# Nanobody mutations against a DUF1797 family protein

The target was a DUF1797 family protein from Streptococcaceae.

Target sequence: MKSHLLAIMNRLNRLVEGGDPKETYNFEREGEVMLTVSYSPEDEAFALRYPKQKDASLFDDIDLVAIEIYDMIY

Starting nanobody, numbered sequentially along the chain: QVQLQESGGGLVQAGGSLRLSCKASGISISYYDLTWYRQAPGKERELVALIDPDGVIITVDSVKGRFTISRDNVQNTVYLEMNNLKPEDTAVYYCNATDVETGVTYWGQGTQVTVSS

Predicted structure:
């Protein structure tokens, strides 16, 4: 069984385990950045930056982040 | 037997370009997450770029806009086009194929990229 959410969770776990708040994953589709994701160990939260949005949105629930990435990208 | 073979590395001046290739045999790359990692001396191996079976790409900020991952499913080859190279890009670059559902993972041997100032 193929699961986009499983793939997304693996990528999010890599960010968490890396522990570097400056490490940013740029999710791209067809040459466009659709979403930018980083993790802050200090805040224990993910920061999501959307196109045309200056400020990041903070999420402390990895399941909600995975769902948002799924909705935005897949 | 599954093999991933990187090529295209070398010595290049800062501001230059290189194109890395990773030829796969024994698997069809179309079913795998394909990732380029790099490891500089004394540092942890880090993800550079990933392309998944649906064509979704992830890049890290340090290479955004400079590196492009792509694949050719017919040639069974994944590429990393590296432009505007900087000395901090100096590393061994590794090709990785991962089946996310099973956890089965294959690594190439690595190819050295050296960027001189």
């Amino acid at each position: 069984m193929k699961s986009h959410l499983l793939a997304i969770m693996n990528r999010l776990n890599r960010l968490v385990e890396g522990g570097d708040p400056k490490e940013t994953y740029n999710f791209e589709r067809e040459g466009e950045v659709m979403l930018t994701v980083s993790y802050s160990p200090e805040d224990e939260a993910f920061a999501l930056r959307y196109p045309k949005q200056k400020d990041a949105s903070l999420f402390d629930d990895i399941d909600l982040v995975a769902i948002e990435i799924y909705d935005m990208i897949y | 037997q599954v093999q991933l073979q990187e090529s295209g590395g070398g010595l290049v001046q800062a501001g230059g370009s290189l194109r890395l290739s990773c030829k796969a045999s024994g698997i069809s790359i179309s079913y795998y997450d394909l990732t380029w990692y790099r490891q500089a001396p004394g540092k942890e191996r880090e993800l550079v770029a990933l392309i998944d079976p649906d064509g979704v790409i992830i890049t890290v900020d340090s290479v955004k806009g400079r590196f492009t991952i792509s694949r050719d499913n017919v040639q069974n080859t994944v590429y990393l086009e590296m432009n505007n190279l900087k000395p901090e890009d100096t590393a061994v670059y590794y090709c990785n194929a991962t089946d996310v559902e099973t956890g089965v993972t294959y690594w190439g041997q690595g190819t050295q990229v050296t960027v001189s100032s």

All structures and binding effects described here were computed, not measured.

Variant 1. Tyr32→Leu and Asp33→Glu, both in CDR1, gave a predicted improvement in affinity over the starting design. Position 32 had no steady target contact with either side chain. Glu33 kept the salt bridge that Asp33 had made to Arg11, on a target helix. The longer acid may have reached the arginine more comfortably, but the unchanged contacts did not explain the gain. Both mutations were carried forward.

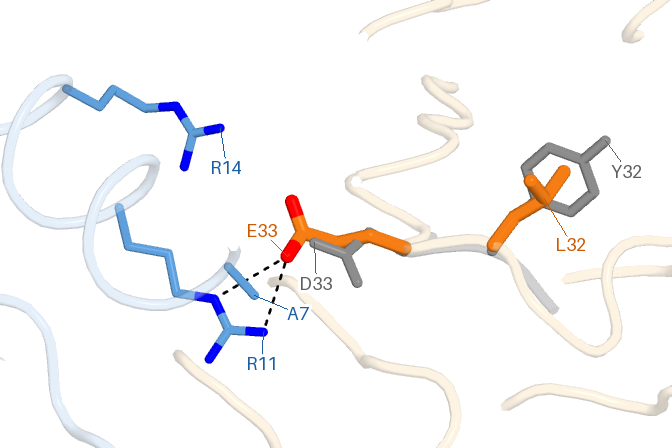
Asp33→Glu and Tyr32→Leu near target Ala7, Arg11 and Arg14, with old side chains in gray, new ones in orange and target residues in blue. Only one of the repeated predictions is pictured each time, with dashes for its possible hydrogen bonds; the description keeps to bonds found in a majority of the models.

Variant 2. The CDR2 variant Asp52→Tyr, Pro53→Gln and Val56→Arg was expected to bind far less tightly than the running best. It could not be placed reliably on the target. Asp52 had formed a salt bridge with target Arg11 and a hydrogen bond to Tyr74, while Pro53 had rested on target Lys2 and Val56 on target Arg29, Ile73 and Tyr74. Removing an acid and adding a base plausibly suited this positively charged surroundings poorly.

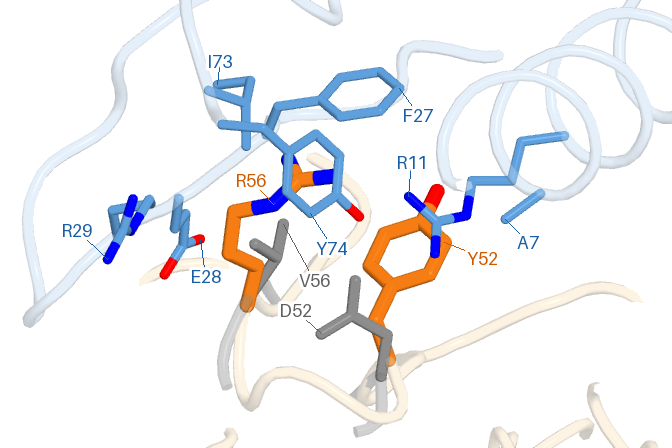
Val56→Arg and Asp52→Tyr, laid onto the earlier design's pose, near target Arg11, Arg29, Ile73 and Tyr74.

Variant 3. With Leu32→Arg and Asp54→Arg, the binder was predicted to hold the target much less avidly. No dependable complex emerged. Leu32 had made no lasting contact, but Asp54 in CDR2 had hydrogen-bonded to target His4 and lain against Tyr74. Arginine could not replace the carboxylate as an acceptor, and two added positive charges may have been repelled by target Lys2 and Arg11.

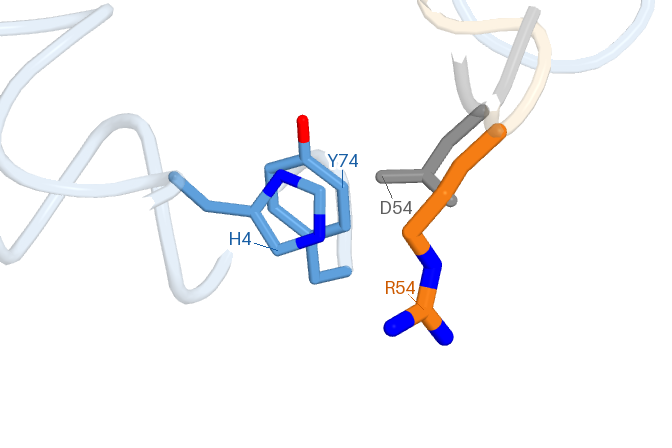
Asp54→Arg beside target His4 and Tyr74.

Variant 4. Gly55→Leu, Ile58→Val and Thr59→Ser in CDR2 were likely an improvement in modelled affinity. Leu55 grazed target Glu28, where glycine had made no steady contact. Val58 stayed against Tyr25 and Phe27 on a target strand but gave up isoleucine's contact with Arg11. Ser59 kept threonine's backbone hydrogen bonds to target Asn26 and its hydrogen bond to Glu28. Elsewhere, binder Leu47, Val56 and Asp61 lost packing on target Arg14, Arg29 and Thr24, respectively, so the contacts offered no clear reason for the gain. All three mutations joined the running best.

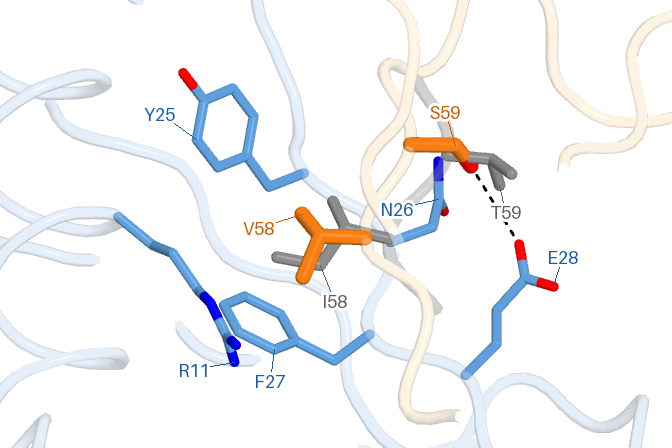
Thr59→Ser and Ile58→Val alongside target Arg11, Tyr25, Asn26, Phe27 and Glu28.

Variant 5. Per the model, Thr98→Leu and Glu101→Leu in CDR3 probably boosted affinity. Leu98 lightly touched target Asn10, whereas threonine had had no steady partner. Leu101 retained packing on target Met1 but lost glutamate's contact with Lys2 and its hydrogen bond to the Ser3 backbone. Meanwhile binder Asp54 gained a salt bridge to target Lys2, and binder Leu47 left target Tyr25. The new ion pair or the added nonpolar surface may have outweighed the losses. Both leucines were carried forward.

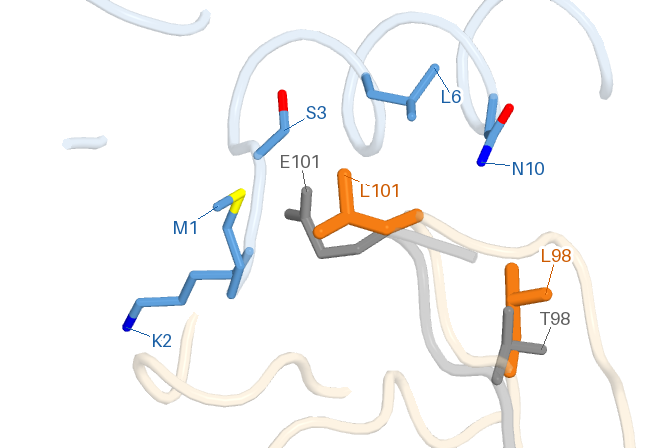
Glu101→Leu and Thr98→Leu near target Met1, Lys2, Ser3, Leu6 and Asn10.

Variant 6. The complex bearing Val58→Ile and Ser59→Gly was predicted to be much looser than with the running best. Its binding orientation was uncertain. Val58 had sat on target Tyr25 and Phe27, and Ser59 had bonded to target Asn26 and Glu28. Since earlier designs had accommodated Ile58, glycine was the likelier cause: it removed the hydroxyl and could have loosened the backbone that paired with the target strand.

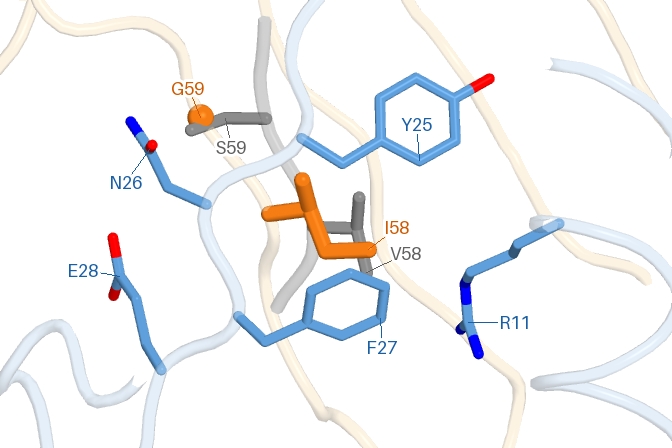
Val58→Ile and Ser59→Gly alongside target Tyr25, Asn26, Phe27 and Glu28.

Variant 7. For Pro53→Gln and Val58→Glu, the computed affinity showed a steep decline from the running best. The model found no convincing arrangement of the two proteins. Pro53 had only brushed target Lys2, though its ring may have shaped CDR2. Glu58 would have put a charge where valine had met target Tyr25 and Phe27, probably a costly exchange against aromatic rings.

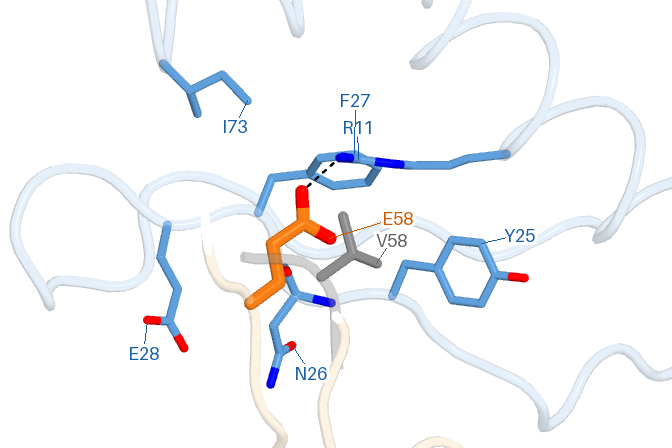
Val58→Glu near target Arg11, Tyr25, Phe27 and Ile73.

Variant 8. The Ile57→Leu and Val58→Trp variant was expected to bind far less tightly than the running best. It had no trustworthy pose. Ile57 had packed against target Glu28 and paired with its backbone. Both original residues were beta-branched, a shape that favors an extended strand, and neither replacement was. Tryptophan may also have been too bulky for valine's place against target Tyr25 and Phe27.

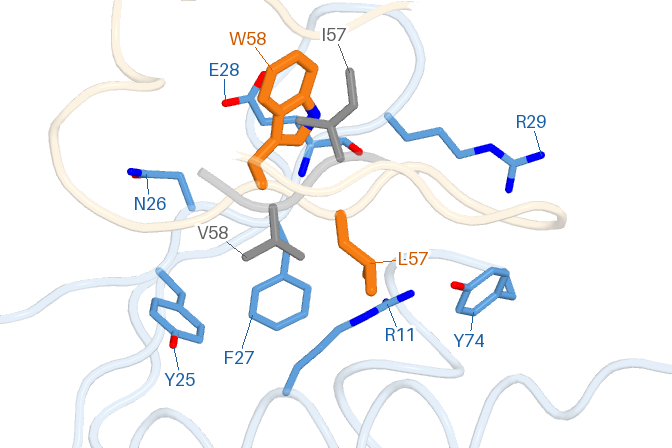
Val58→Trp and Ile57→Leu, laid onto the earlier design's pose, near target Tyr25, Phe27 and Glu28.

Variant 9. With Ser59→Thr and Thr105→Gln, the binder was predicted to hold the target about as before. Thr59 reproduced serine's hydrogen bonds to target Asn26 and Glu28, and position 105 in CDR3 had no steady contact either way. Binder Val56 and Asp61 regained packing on target Arg29 and Thr24 without evident benefit. Either small hydroxyl residue seemed to suit position 59, and the running best stayed unchanged.

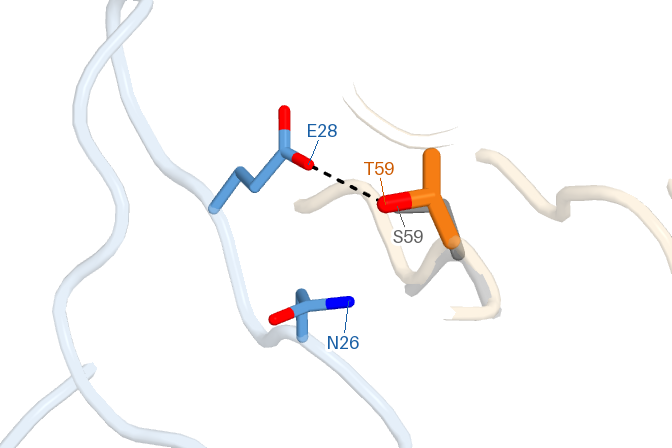
Ser59→Thr beside target Asn26 and Glu28.

Variant 10. Asp52→Pro and Ser59→Asp were likely a major setback for modelled affinity. No reliable binding mode was found. Proline could supply neither Asp52's salt bridge to target Arg11 nor its hydrogen bond to Tyr74. Aspartate at 59 would have brought a negative charge toward target Glu28, serine's hydrogen-bond partner. Either change could have been responsible.

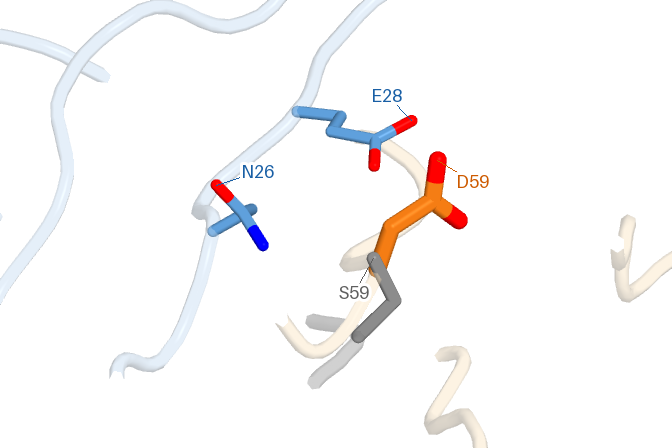
Ser59→Asp, laid onto the earlier design's pose, beside target Asn26 and Glu28.

Variant 11. Per the model, Ser59→Asp and Val100→Thr probably lowered affinity sharply. Asp59 kept the backbone bonds to target Asn26 and added another hydrogen bond to it, but the bond to Glu28 gave way to a close approach of like charges. In CDR3, Val100 had packed on Leu6 and Ala7 of a target helix, whereas Thr100 only skimmed these and target Lys2 and Ser3. Repulsion and poorer nonpolar packing may both have contributed, despite a new contact between binder Lys64 and target Val33.

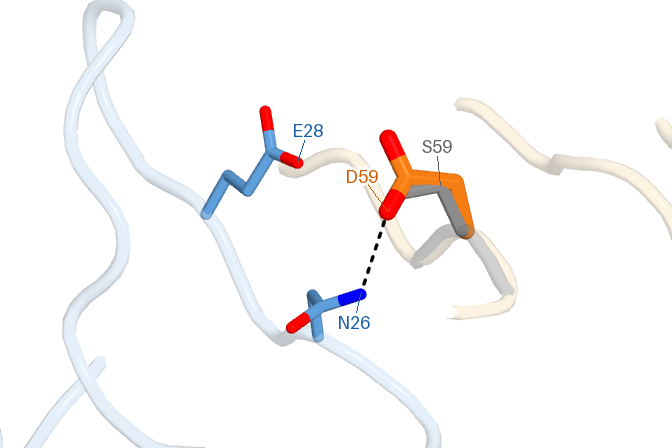
Ser59→Asp next to target Asn26 and Glu28.

Variant 12. The complex bearing Leu55→Gly, Val56→Leu and Ile57→Arg was predicted to be much looser than with the running best. Gly55 still grazed target Glu28. Leu56 kept valine's contact with target Ile73 but traded Tyr74 for Arg29. Arg57 preserved the backbone bond to target Glu28, yet lost isoleucine's packing and formed no salt bridge in return. The lost packing probably mattered more than the contacts binder Asp61 gained with target Thr24 and Asn26.

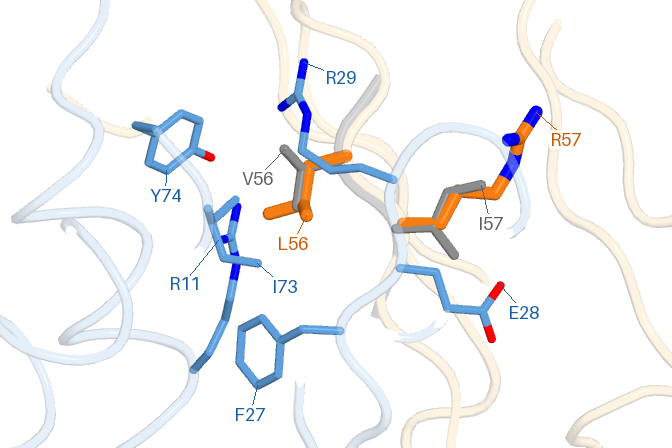
Val56→Leu and Ile57→Arg near target Glu28, Arg29, Ile73 and Tyr74.

Variant 13. For Pro53→Ile, Ser59→Ile and Leu101→Ser, the computed affinity fell far below the running best. Ile53 pressed more fully on target Lys2 than proline had, and Ser101 still contacted target Met1. Ile59 retained the backbone bonds to target Asn26 but had no hydroxyl for Glu28. Binder Ile57 also lost packing on target Glu28, and binder Val100 on target Leu6 and Ala7. New packing by framework residues Tyr37, Leu47 and Asp61 apparently did not make up for these losses.

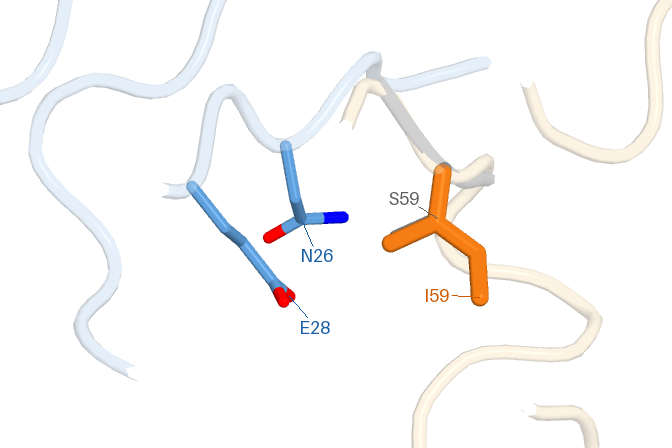
Ser59→Ile beside target Asn26 and Glu28.

Variant 14. The Leu50→Tyr, Leu98→Val and Leu101→Val variant was expected to bind far less tightly than the running best. Its position on the target could not be established. Leu50 in CDR2 had packed on target Arg11, so a larger ring there may have crowded the arginine and its salt bridges. The shorter valines may also have fallen short of target Asn10 and Met1.

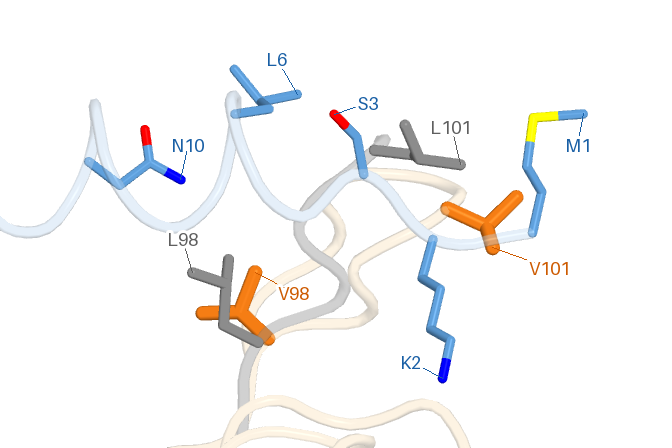
Leu101→Val and Leu98→Val, laid onto the earlier design's pose, near target Met1, Leu6 and Asn10.

Variant 15. With Leu50→Tyr and Ser59→Tyr, the binder was predicted to hold the target much less avidly. As in the other Tyr50 variant, no credible pose resulted, consistent with crowding at target Arg11. Tyr59 offered a hydroxyl, but probably too far from the backbone to reproduce serine's bond to target Glu28. Neither tyrosine was tested alone.

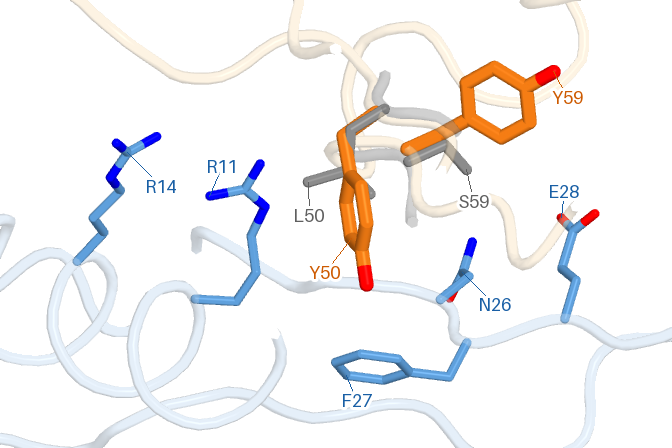
Ser59→Tyr and Leu50→Tyr near target Arg11, Arg14, Asn26 and Glu28.

Variant 16. Asp52→Glu, Val56→Pro and Ile57→Leu were likely a severe setback for modelled affinity. The complex could not be predicted with confidence. Glu52 kept the charge, but its length may have misaligned the bonds to target Arg11 and Tyr74. Proline replaced the valine that had lain on target Ile73 and Tyr74, and could have distorted the neighboring backbone pairing between position 57 and target Glu28.

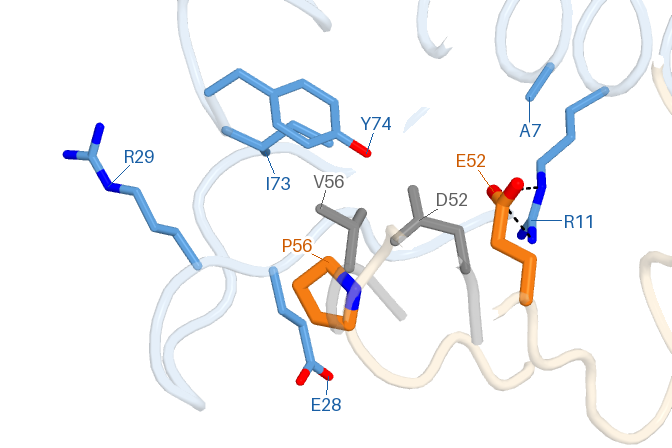
Val56→Pro and Asp52→Glu near target Arg11, Glu28, Ile73 and Tyr74.

Variant 17. Per the model, Glu33→Gln, Asp52→Trp and Val100→Tyr probably reduced affinity greatly. The variant settled into no reliable pose. It lacked both acids that had formed salt bridges with target Arg11, a plausible cause. Tyrosine may also have been too large for valine's spot on target Leu6 and Ala7.

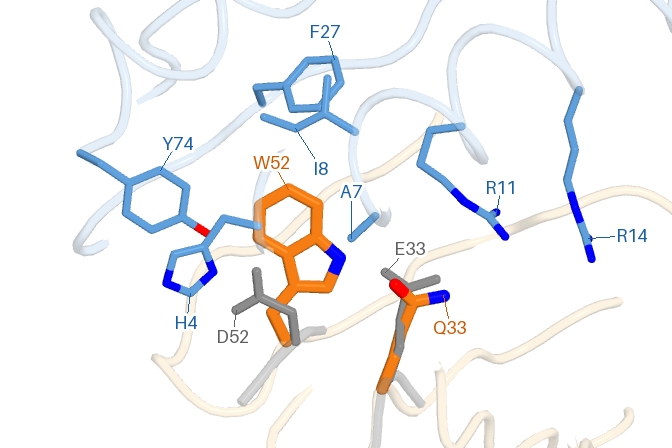
Asp52→Trp and Glu33→Gln near target Arg11, Arg14 and Tyr74.

The best design overall was variant 5, carrying Tyr32→Leu, Asp33→Glu, Gly55→Leu, Ile58→Val, Thr59→Ser, Thr98→Leu and Glu101→Leu. It was predicted to bind far better than the starting design, with moderate confidence in the modelled interface.

Final sequence: QVQLQESGGGLVQAGGSLRLSCKASGISISYLELTWYRQAPGKERELVALIDPDLVIVSVDSVKGRFTISRDNVQNTVYLEMNNLKPEDTAVYYCNALDVLTGVTYWGQGTQVTVSS

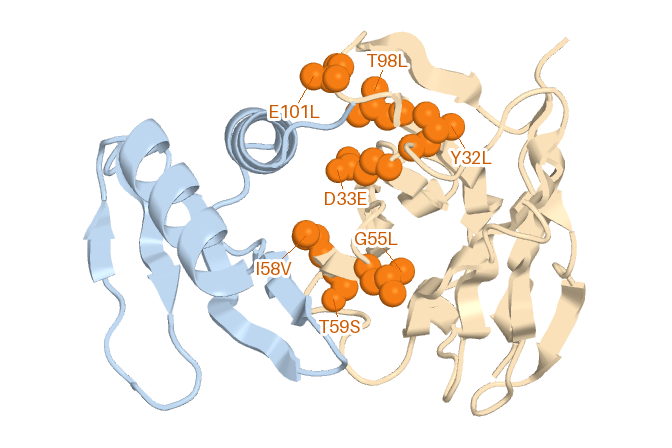
The whole final complex, with the target in pale blue, the binder in pale orange and side chains that differ from the start as orange spheres.

Because mutations always came in groups, the preferences at individual positions remained inferences. The predictions favored acids facing the target's basic residues: binder Glu33 and Asp52 on target Arg11, with Asp52 also bonding to Tyr74, and binder Asp54 on target Lys2 and His4. Binder Leu50 packed on target Arg11, and framework Tyr37 hydrogen-bonded to target Arg14.

They also favored an extended stretch from binder position 56 to 61, whose backbone paired with target Glu28, Asn26 and Thr24. This called for compact, beta-branched side chains: Val56 on target Ile73 and Tyr74, Ile57 on target Glu28, valine or isoleucine at 58 on target Tyr25 and Phe27, and Val60 on target Tyr25. Position 59 needed the small hydroxyl of serine or threonine for target Glu28. In CDR3, nonpolar Val100 suited target Leu6 and Ala7, and Leu101 suited target Met1.

The predictions argued against replacing Asp52, adding arginine to CDR2, or placing bulky aromatics at 50 or 58. They likewise disfavored a charge at 58, and glycine, an acid or a side chain larger than threonine at 59.